Client: How does a nanobody grip a site where greasy helix side chains lie among acidic and basic ones? My target is a B-like cyclin from Pentapetalae.

Target sequence: MIYTTIDTFYLTDQQLTNSPSRKDGIDEATETTLRIYGCDLIQESGILLRLPQAVIATAQVLFHRFYCKKSFAQFNVKKVAASCVWLASKLEENPRKARQVLIIFHRMECKRENLPMEYLDFYSKV

Starting nanobody: EVQLVESGGGVVQPGGSLRLSCVASRITVRNHIIAWYRQTPGNQRDWLATILTSGGTSYADSVKGRFTVSRDNAKNTVYLQMNSLRPEDTALYYCRDFTSDYWGQGTLVTVSS

Computed backbone of the complex, before any changes:
């Protein structure tokens, strides 16, 4: 059950059963885990970008709303999470450049995989 | 760059078994959500099974009870044990890392009657 506010983001049982990810065959347990993972990425990146909690919460709402309409089978969790962080920062008038967001997501990936920052070619495009 | 390499495909008779392997590099599979998919020509890739970071597993109804996904963290490998194979299981089988959005190149399974 995805619940982002008490009164405004509440899916019916049929909407949950008929989600695009379920129609692509992904079961509830996998979808729920991917939603938690995406929200964790948004939280961690928001902290690293020094974004207010209100911006982070907005990004998480955008993320959940996106996956009410799109499937995890077709849209990458990391890319959507990054887009939601960027968009939420802009909507809440506390903007971060897309490059800043991408760099932070890249740093998070390197840290989680124990890879050196300099090892990856990501910065060569800046 | 993440690499996922599937192996273990081949030709088997109906009712037979195969074990597919997905060997990962540059990621630690314990920290990733890894799934198996299959694809027949002209069709979209179908989700089959997922192994979660917790070690929990889930399966599509079409394979539940016949297929088992597992993980060996020491070998950085995810397996798909396929039992009671049927001709309709003939497909190209992929592993996918949802966390990094990488796919393997696939391993072909042919179940011939």
């Amino acid at each position: 059950m995805i619940y982002t506010t008490i009164d405004t983001f509440y899916l019916t049982d049929q909407q949950l059963t008929n989600s695009p990810s379920r129609k692509d065959g992904i079961d509830e347990a996998t979808e729920t885990t991917l939603r938690i993972y995406g929200c964790d990425l948004i939280q961690e990146s928001g902290i690293l970008l020094r974004l207010p909690q209100a911006v982070i919460a907005t990004a998480q709402v955008l993320f959940h709303r996106f996956y009410c309409k799109k499937s995890f089978a077709q849209f990458n969790v990391k890319k959507v999470a990054a887009s939601c962080v960027w968009l939420a920062s802009k909507l809440e008038e506390n903007p971060r450049k897309a490059r800043q967001v991408l760099i932070i997501f890249h740093r998070m990936e390197c840290k989680r995989e124990n890879l050196p920052m300099e090892y990856l070619d990501f910065y060569s495009k800046v | 760059e993440v690499q996922l390499v599937e192996s273990g495909g081949g030709v088997v008779q109906p009712g037979g078994s195969l074990r597919l392997s997905c060997v990962a590099s540059r990621i630690t599979v314990r920290n990733h959500i890894i799934a198996w998919y299959r694809q027949t020509p002209g069709n979209q890739r179908d989700w089959l099974a997922t192994i979660l970071t917790s070690g929990g597993t889930s399966y599509a109804d079409s394979v539940k009870g016949r297929f088992t996904v597992s993980r060996d963290n020491a070998k950085n490998t995810v397996y798909l044990q396929m039992n009671s194979l049927r001709p309709e299981d003939t497909a190209l089988y992929y592993c996918r890392d949802f966390t990094s959005d990488y796919w393997g190149q696939g391993t072909l399974v042919t179940v011939s009657s």

Consultant: It has to cover nonpolar surface while leaving charged groups a partner or access to water. All structures and outcomes here are computed predictions, not measurements. Numbering runs sequentially along each chain, with no antibody scheme. Each trial is compared with the reference, the best design so far.

Client: The first trial makes F98N and D101W in CDR3. F98 rests on target I26 and L34, and D101 on target N76. What happens?

Consultant: The pair ranks lower, with no reliable pose. Losing a nonpolar contact or adding bulk could each be responsible.

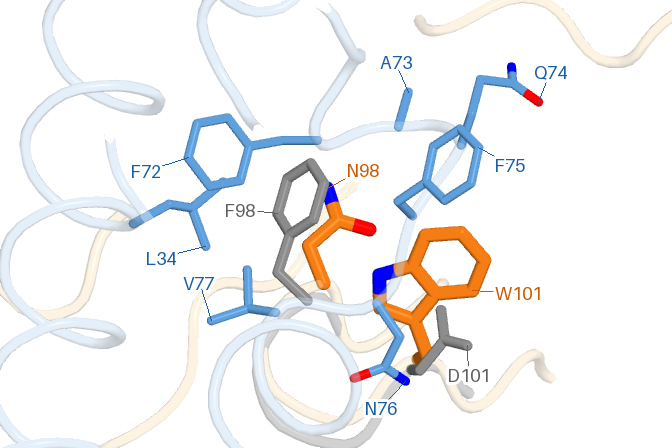
F98N and D101W near target L34, F72 and N76, with old side chains gray, new ones orange and target residues blue. Here and below, any dashes link polar atoms that lie close in one sampled model; the text goes by what most predictions agree on, which may be fewer bonds.

Client: What about I33S in CDR1, where isoleucine lies against target T33 and L34?

Consultant: It ranks lower, and its placement is uncertain. Serine is probably too small and polar to cover that helix surface.

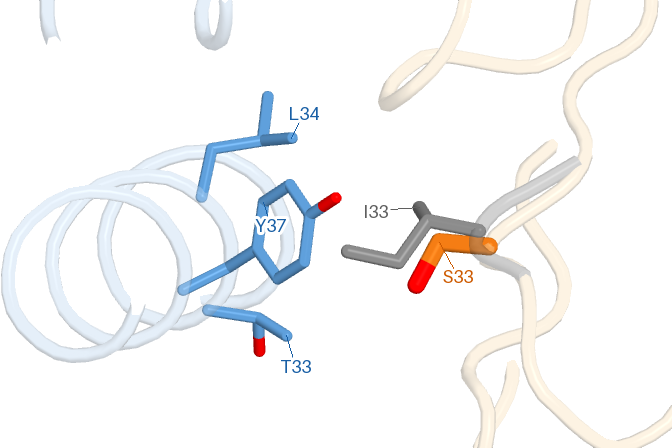
I33S, overlaid on the earlier pose, beside target T33, L34 and Y37.

Client: And I33Q, at the same contact?

Consultant: Also lower, with no dependable pose. A longer polar side chain is no remedy, which suggests that nonpolar character matters here.

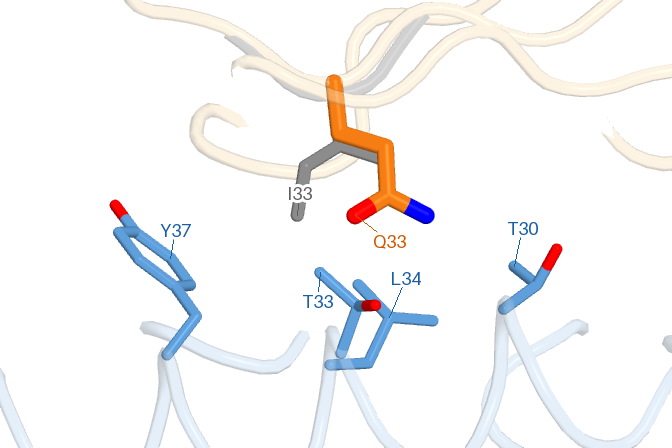
I33Q, overlaid on the earlier pose, beside target T30, T33 and L34.

Client: Next come L52F in CDR2 and S100D in CDR3. L52 touches target T33, while S100 grazes target N76 and K78.

Consultant: This design ranks higher and becomes the reference. F52 spreads over target A29, T30 and T33, and D100 forms a salt bridge with target K78, though near the target's acidic E109 and E113. Broader packing, charge pairing or both may help.

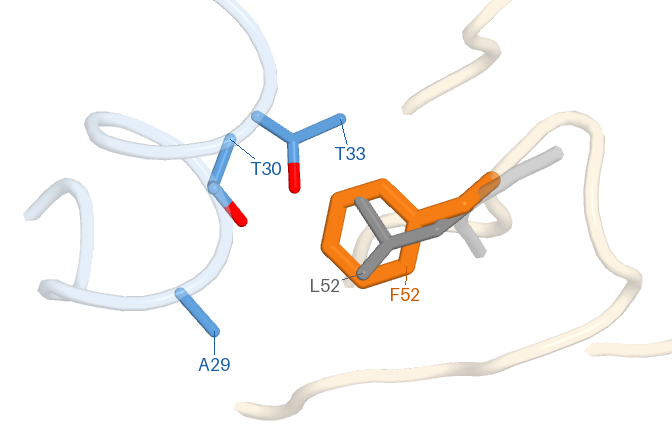
L52F beside target A29, T30 and T33.

Client: How about F52V with F98W? F52 covers target A29, T30 and T33, while F98 meets target I26, T30 and L34 and makes a backbone hydrogen bond to target N76.

Consultant: They rank far lower and cannot be placed confidently. Valine may cover too little, or tryptophan may crowd its patch.

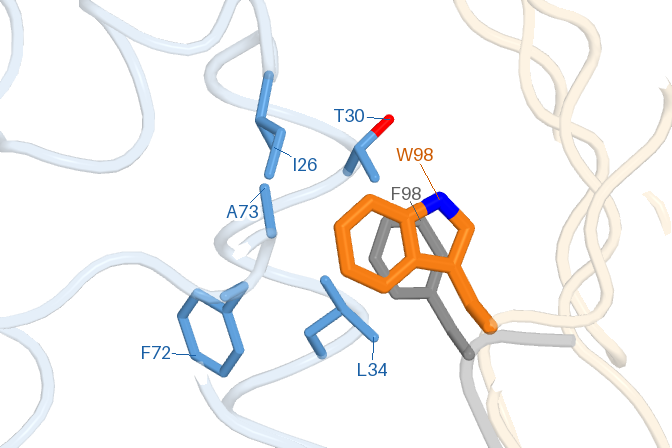
F98W among target I26, T30, L34 and F72.

Client: What does T99I do? That CDR3 threonine leans on target Y37.

Consultant: It ranks higher and is carried forward. I99 contacts target Y37 and K78, and its backbone hydrogen-bonds to target N76. The extra hydrocarbon plausibly suits the tyrosine ring and lysine stem. Elsewhere, binder Y37 and D101 gain hydrogen bonds to the target's G25 backbone and N76, respectively, while binder W47, T50 and S58 give up some contact.

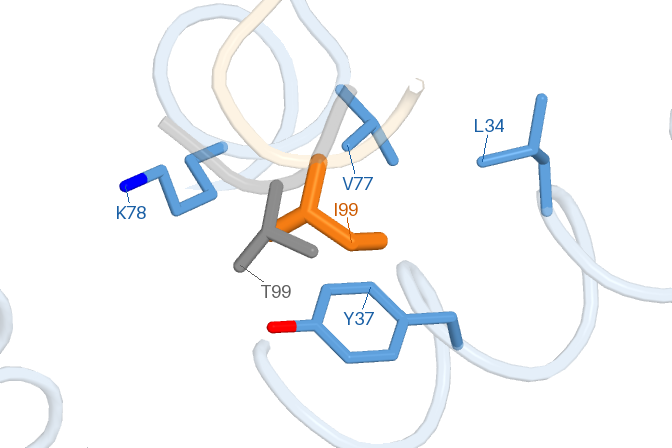
T99I near target L34, Y37 and K78.

Client: Then D100H, replacing the aspartate that pairs with target K78 near target E109?

Consultant: The ranking is lower. Histidine hydrogen-bonds to target E109, but the salt bridge goes, as do the recent hydrogen bonds from binder Y37 and D101. Pairing with the lysine seems more valuable, even though binder S58 and R96 gain hydrogen bonds.

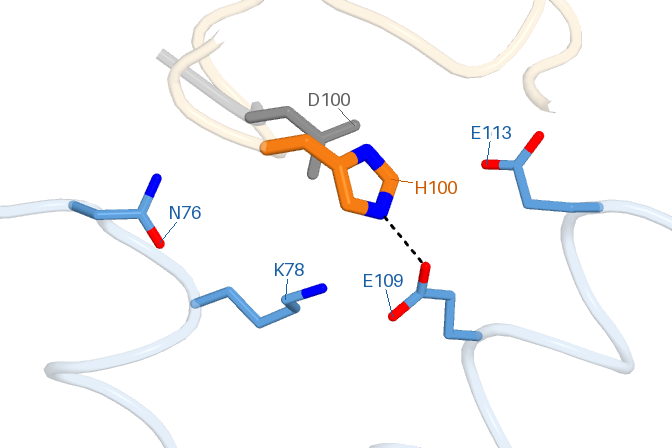
D100H near target K78, E109 and E113.

Client: Consider T28Q in CDR1 with T53N in CDR2. The T28 backbone hydrogen-bonds to target E113, and T53 has no consistent partner.

Consultant: Together they rank higher, giving a new reference. Q28 keeps that bond, adds another to the backbone of target E113 and lies against that residue. N53 only brushes target T33 and Y37. The contacts point toward glutamine, but neither substitution is tested alone.

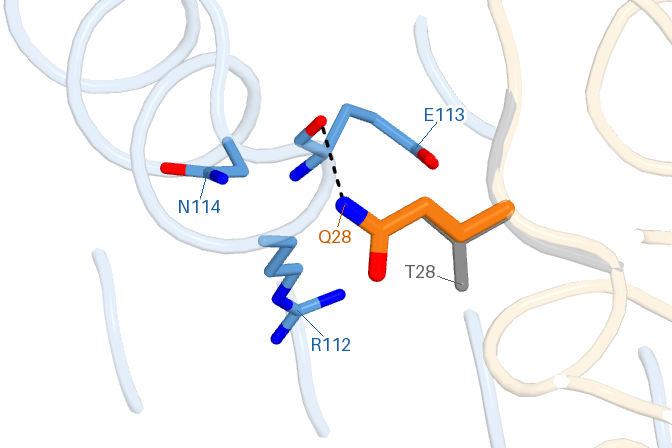
T28Q beside target R112, E113 and N114.

Client: What of N31K and H32R in CDR1? N31 hydrogen-bonds to the target's R112 backbone, while H32 touches and hydrogen-bonds to target E113.

Consultant: That variant ranks far lower. K31 keeps the backbone bond and R32 forms a salt bridge with target E113, though binder Q28 loses its packing there. These contacts don't readily explain so large a drop.

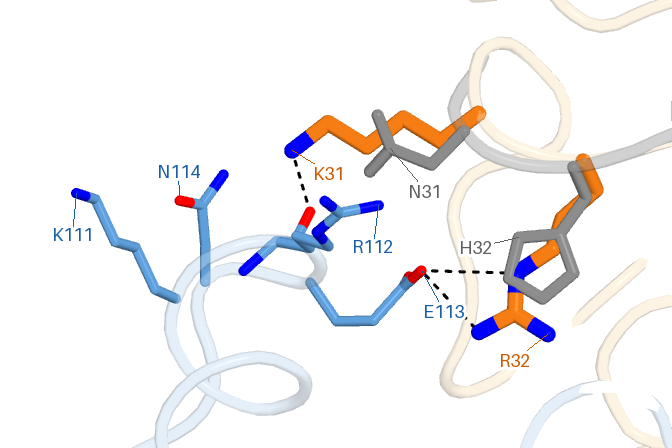
N31K and H32R near target R112 and E113.

Client: And R26L with D100E? R26, in CDR1, skims target L115 and Y119, and D100 pairs with target K78.

Consultant: They rank about level, so the reference stays. L26 settles against target Y119, and E100 preserves the salt bridge, suggesting that either acid can serve.

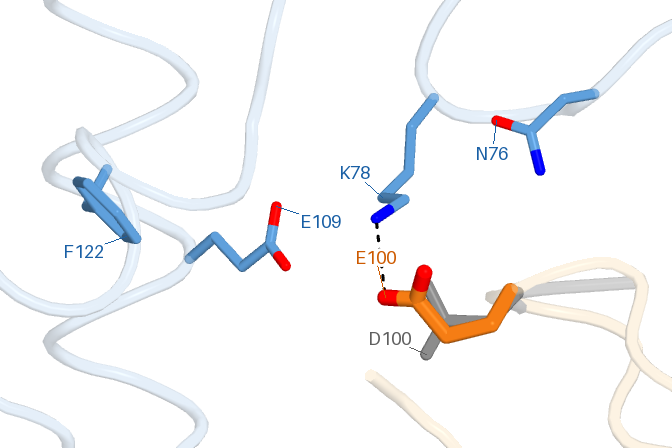
D100E near target N76, K78 and E109.

Client: Now F52Y and D101S. F52 sits over target A29, T30 and T33, and D101 touches and hydrogen-bonds to target N76.

Consultant: The ranking is essentially unchanged, and neither is kept. Y52 retains the packing and hydrogen-bonds to target D27 and T30, while binder T50 loses its bond to that threonine. S101 still bonds to target N76. Gains and losses may cancel.

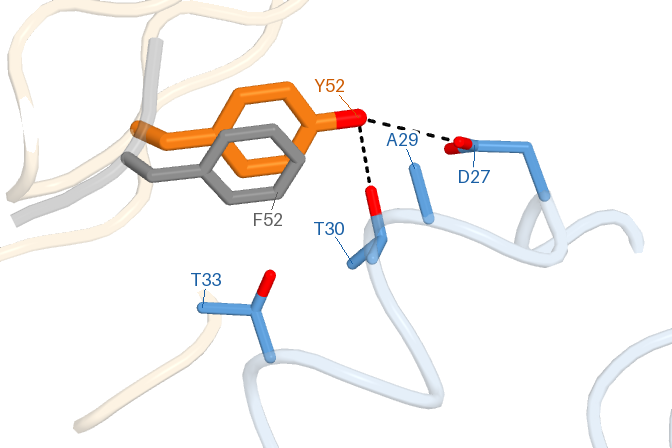
F52Y beside target D27, A29, T30 and T33.

Client: What follows from I33M with F98V? Both original residues touch target L34, with I33 also on target T33 and F98 on target I26 and T30.

Consultant: A far lower ranking. M33 keeps its neighbours, but V98 scarcely reaches target L34, and binder T50 and D101 lose hydrogen bonds. The missing ring is the likelier cause, though methionine may contribute.

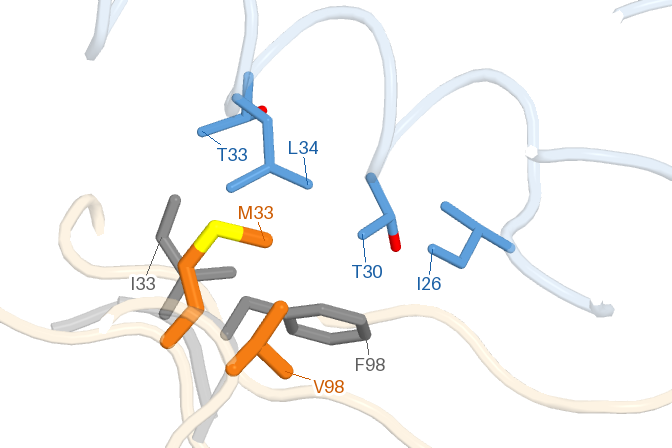
I33M and F98V near target I26, T30, T33 and L34.

Client: Suppose Q28R comes with F98W. Q28 holds target E113, and F98 covers target I26, T30 and L34.

Consultant: This ranks far lower, without a trustworthy pose. Both trials containing F98W fare this way, which casts suspicion on the larger ring without isolating it.

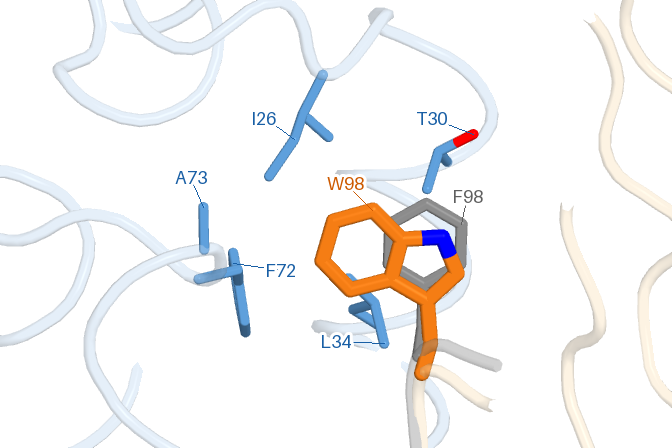
F98W near target I26, L34, F72 and A73.

Client: What about R96G alone? In the reference, this CDR3 arginine only grazes target I26 and A73.

Consultant: It ranks far lower, and no pose is convincing. Such light contacts don't explain that. Glycine may loosen the base of the loop.

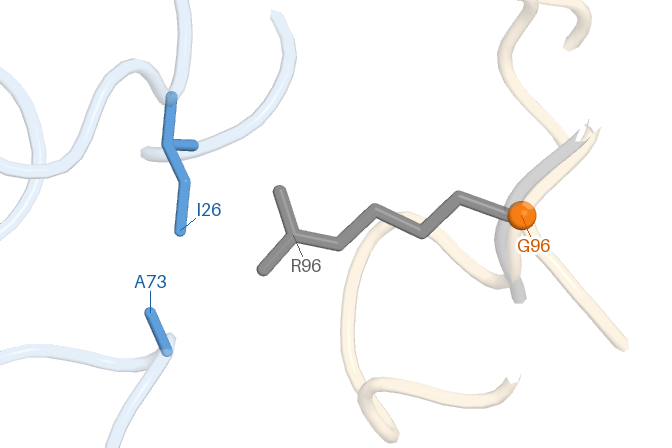
R96G, overlaid on the earlier pose, near target I26 and A73.

Client: And Q28R with R96Y, changing the glutamine on target E113 and that same arginine?

Consultant: They rank about the same as the reference, which stands. R28 hydrogen-bonds to target R112 and E113 and touches target N114. Y96 finds no lasting partner, and binder D101 leaves target N76. Binder position 96 may therefore need a substantial side chain more than a charge. Q28R also looks tolerable, adding to the case against F98W.

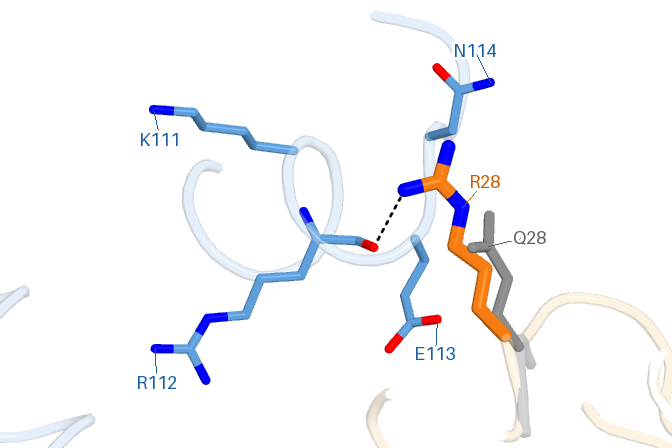
Q28R beside target R112, E113 and N114.

Client: How do Q28Y and D101A fare? The old side chains hydrogen-bond to the target's E113 backbone and N76, respectively.

Consultant: Lower than the reference. Y28 keeps its own backbone bond to target E113 and adds a hydrogen bond to target N114, while A101 hardly meets target N76. Losing either original side-chain bond could account for it.

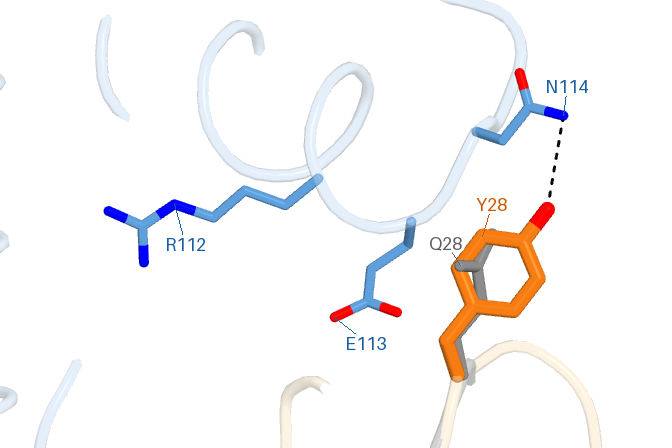
Q28Y beside target R112, E113 and N114.

Client: What about S58F in CDR2, where serine lightly touches target D27 and A29?

Consultant: That substitution ranks lower. F58 presses against target D27, while binder W47 loses its contact there and binder T50 loses its hydrogen bond to target T30. The ring probably displaces useful neighbours at this polar edge.

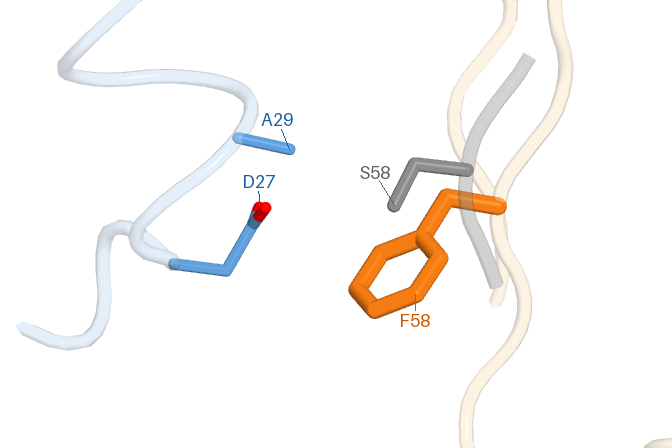
S58F beside target D27 and A29.

Client: Which design comes out best overall?

Consultant: The one carrying T28Q, L52F, T53N, T99I and S100D. It ranks far higher than the start, with a confidently predicted interface.

Its sequence: EVQLVESGGGVVQPGGSLRLSCVASRIQVRNHIIAWYRQTPGNQRDWLATIFNSGGTSYADSVKGRFTVSRDNAKNTVYLQMNSLRPEDTALYYCRDFIDDYWGQGTLVTVSS

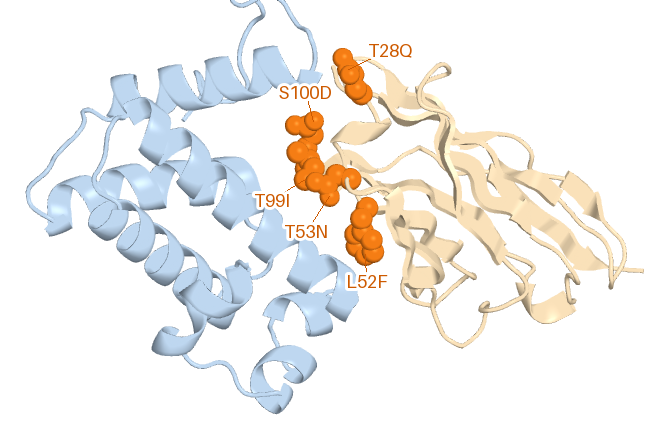
The whole final complex, with the target pale blue, the binder pale orange and side chains that differ from the start as orange spheres.

Client: So what does this target want from a binder?

Consultant: The predictions favor a nonpolar centre: binder I33 and F98 around target L34, an aromatic ring at binder 52 over target A29, T30 and T33, and isoleucine at binder 99 against target Y37 and K78. Around it, they favor an acid at binder 100 for target K78, a hydrogen-bonding side chain at binder 101 for target N76, and binder Q28, N31 and H32 along target R112 and E113.

On the binder, they disfavor polar residues at 33, glycine at 96, histidine at 100 and phenylalanine at 58. Replacing F98, shrinking F52 or making both 31 and 32 strongly basic also looks costly, though that evidence comes only from paired substitutions.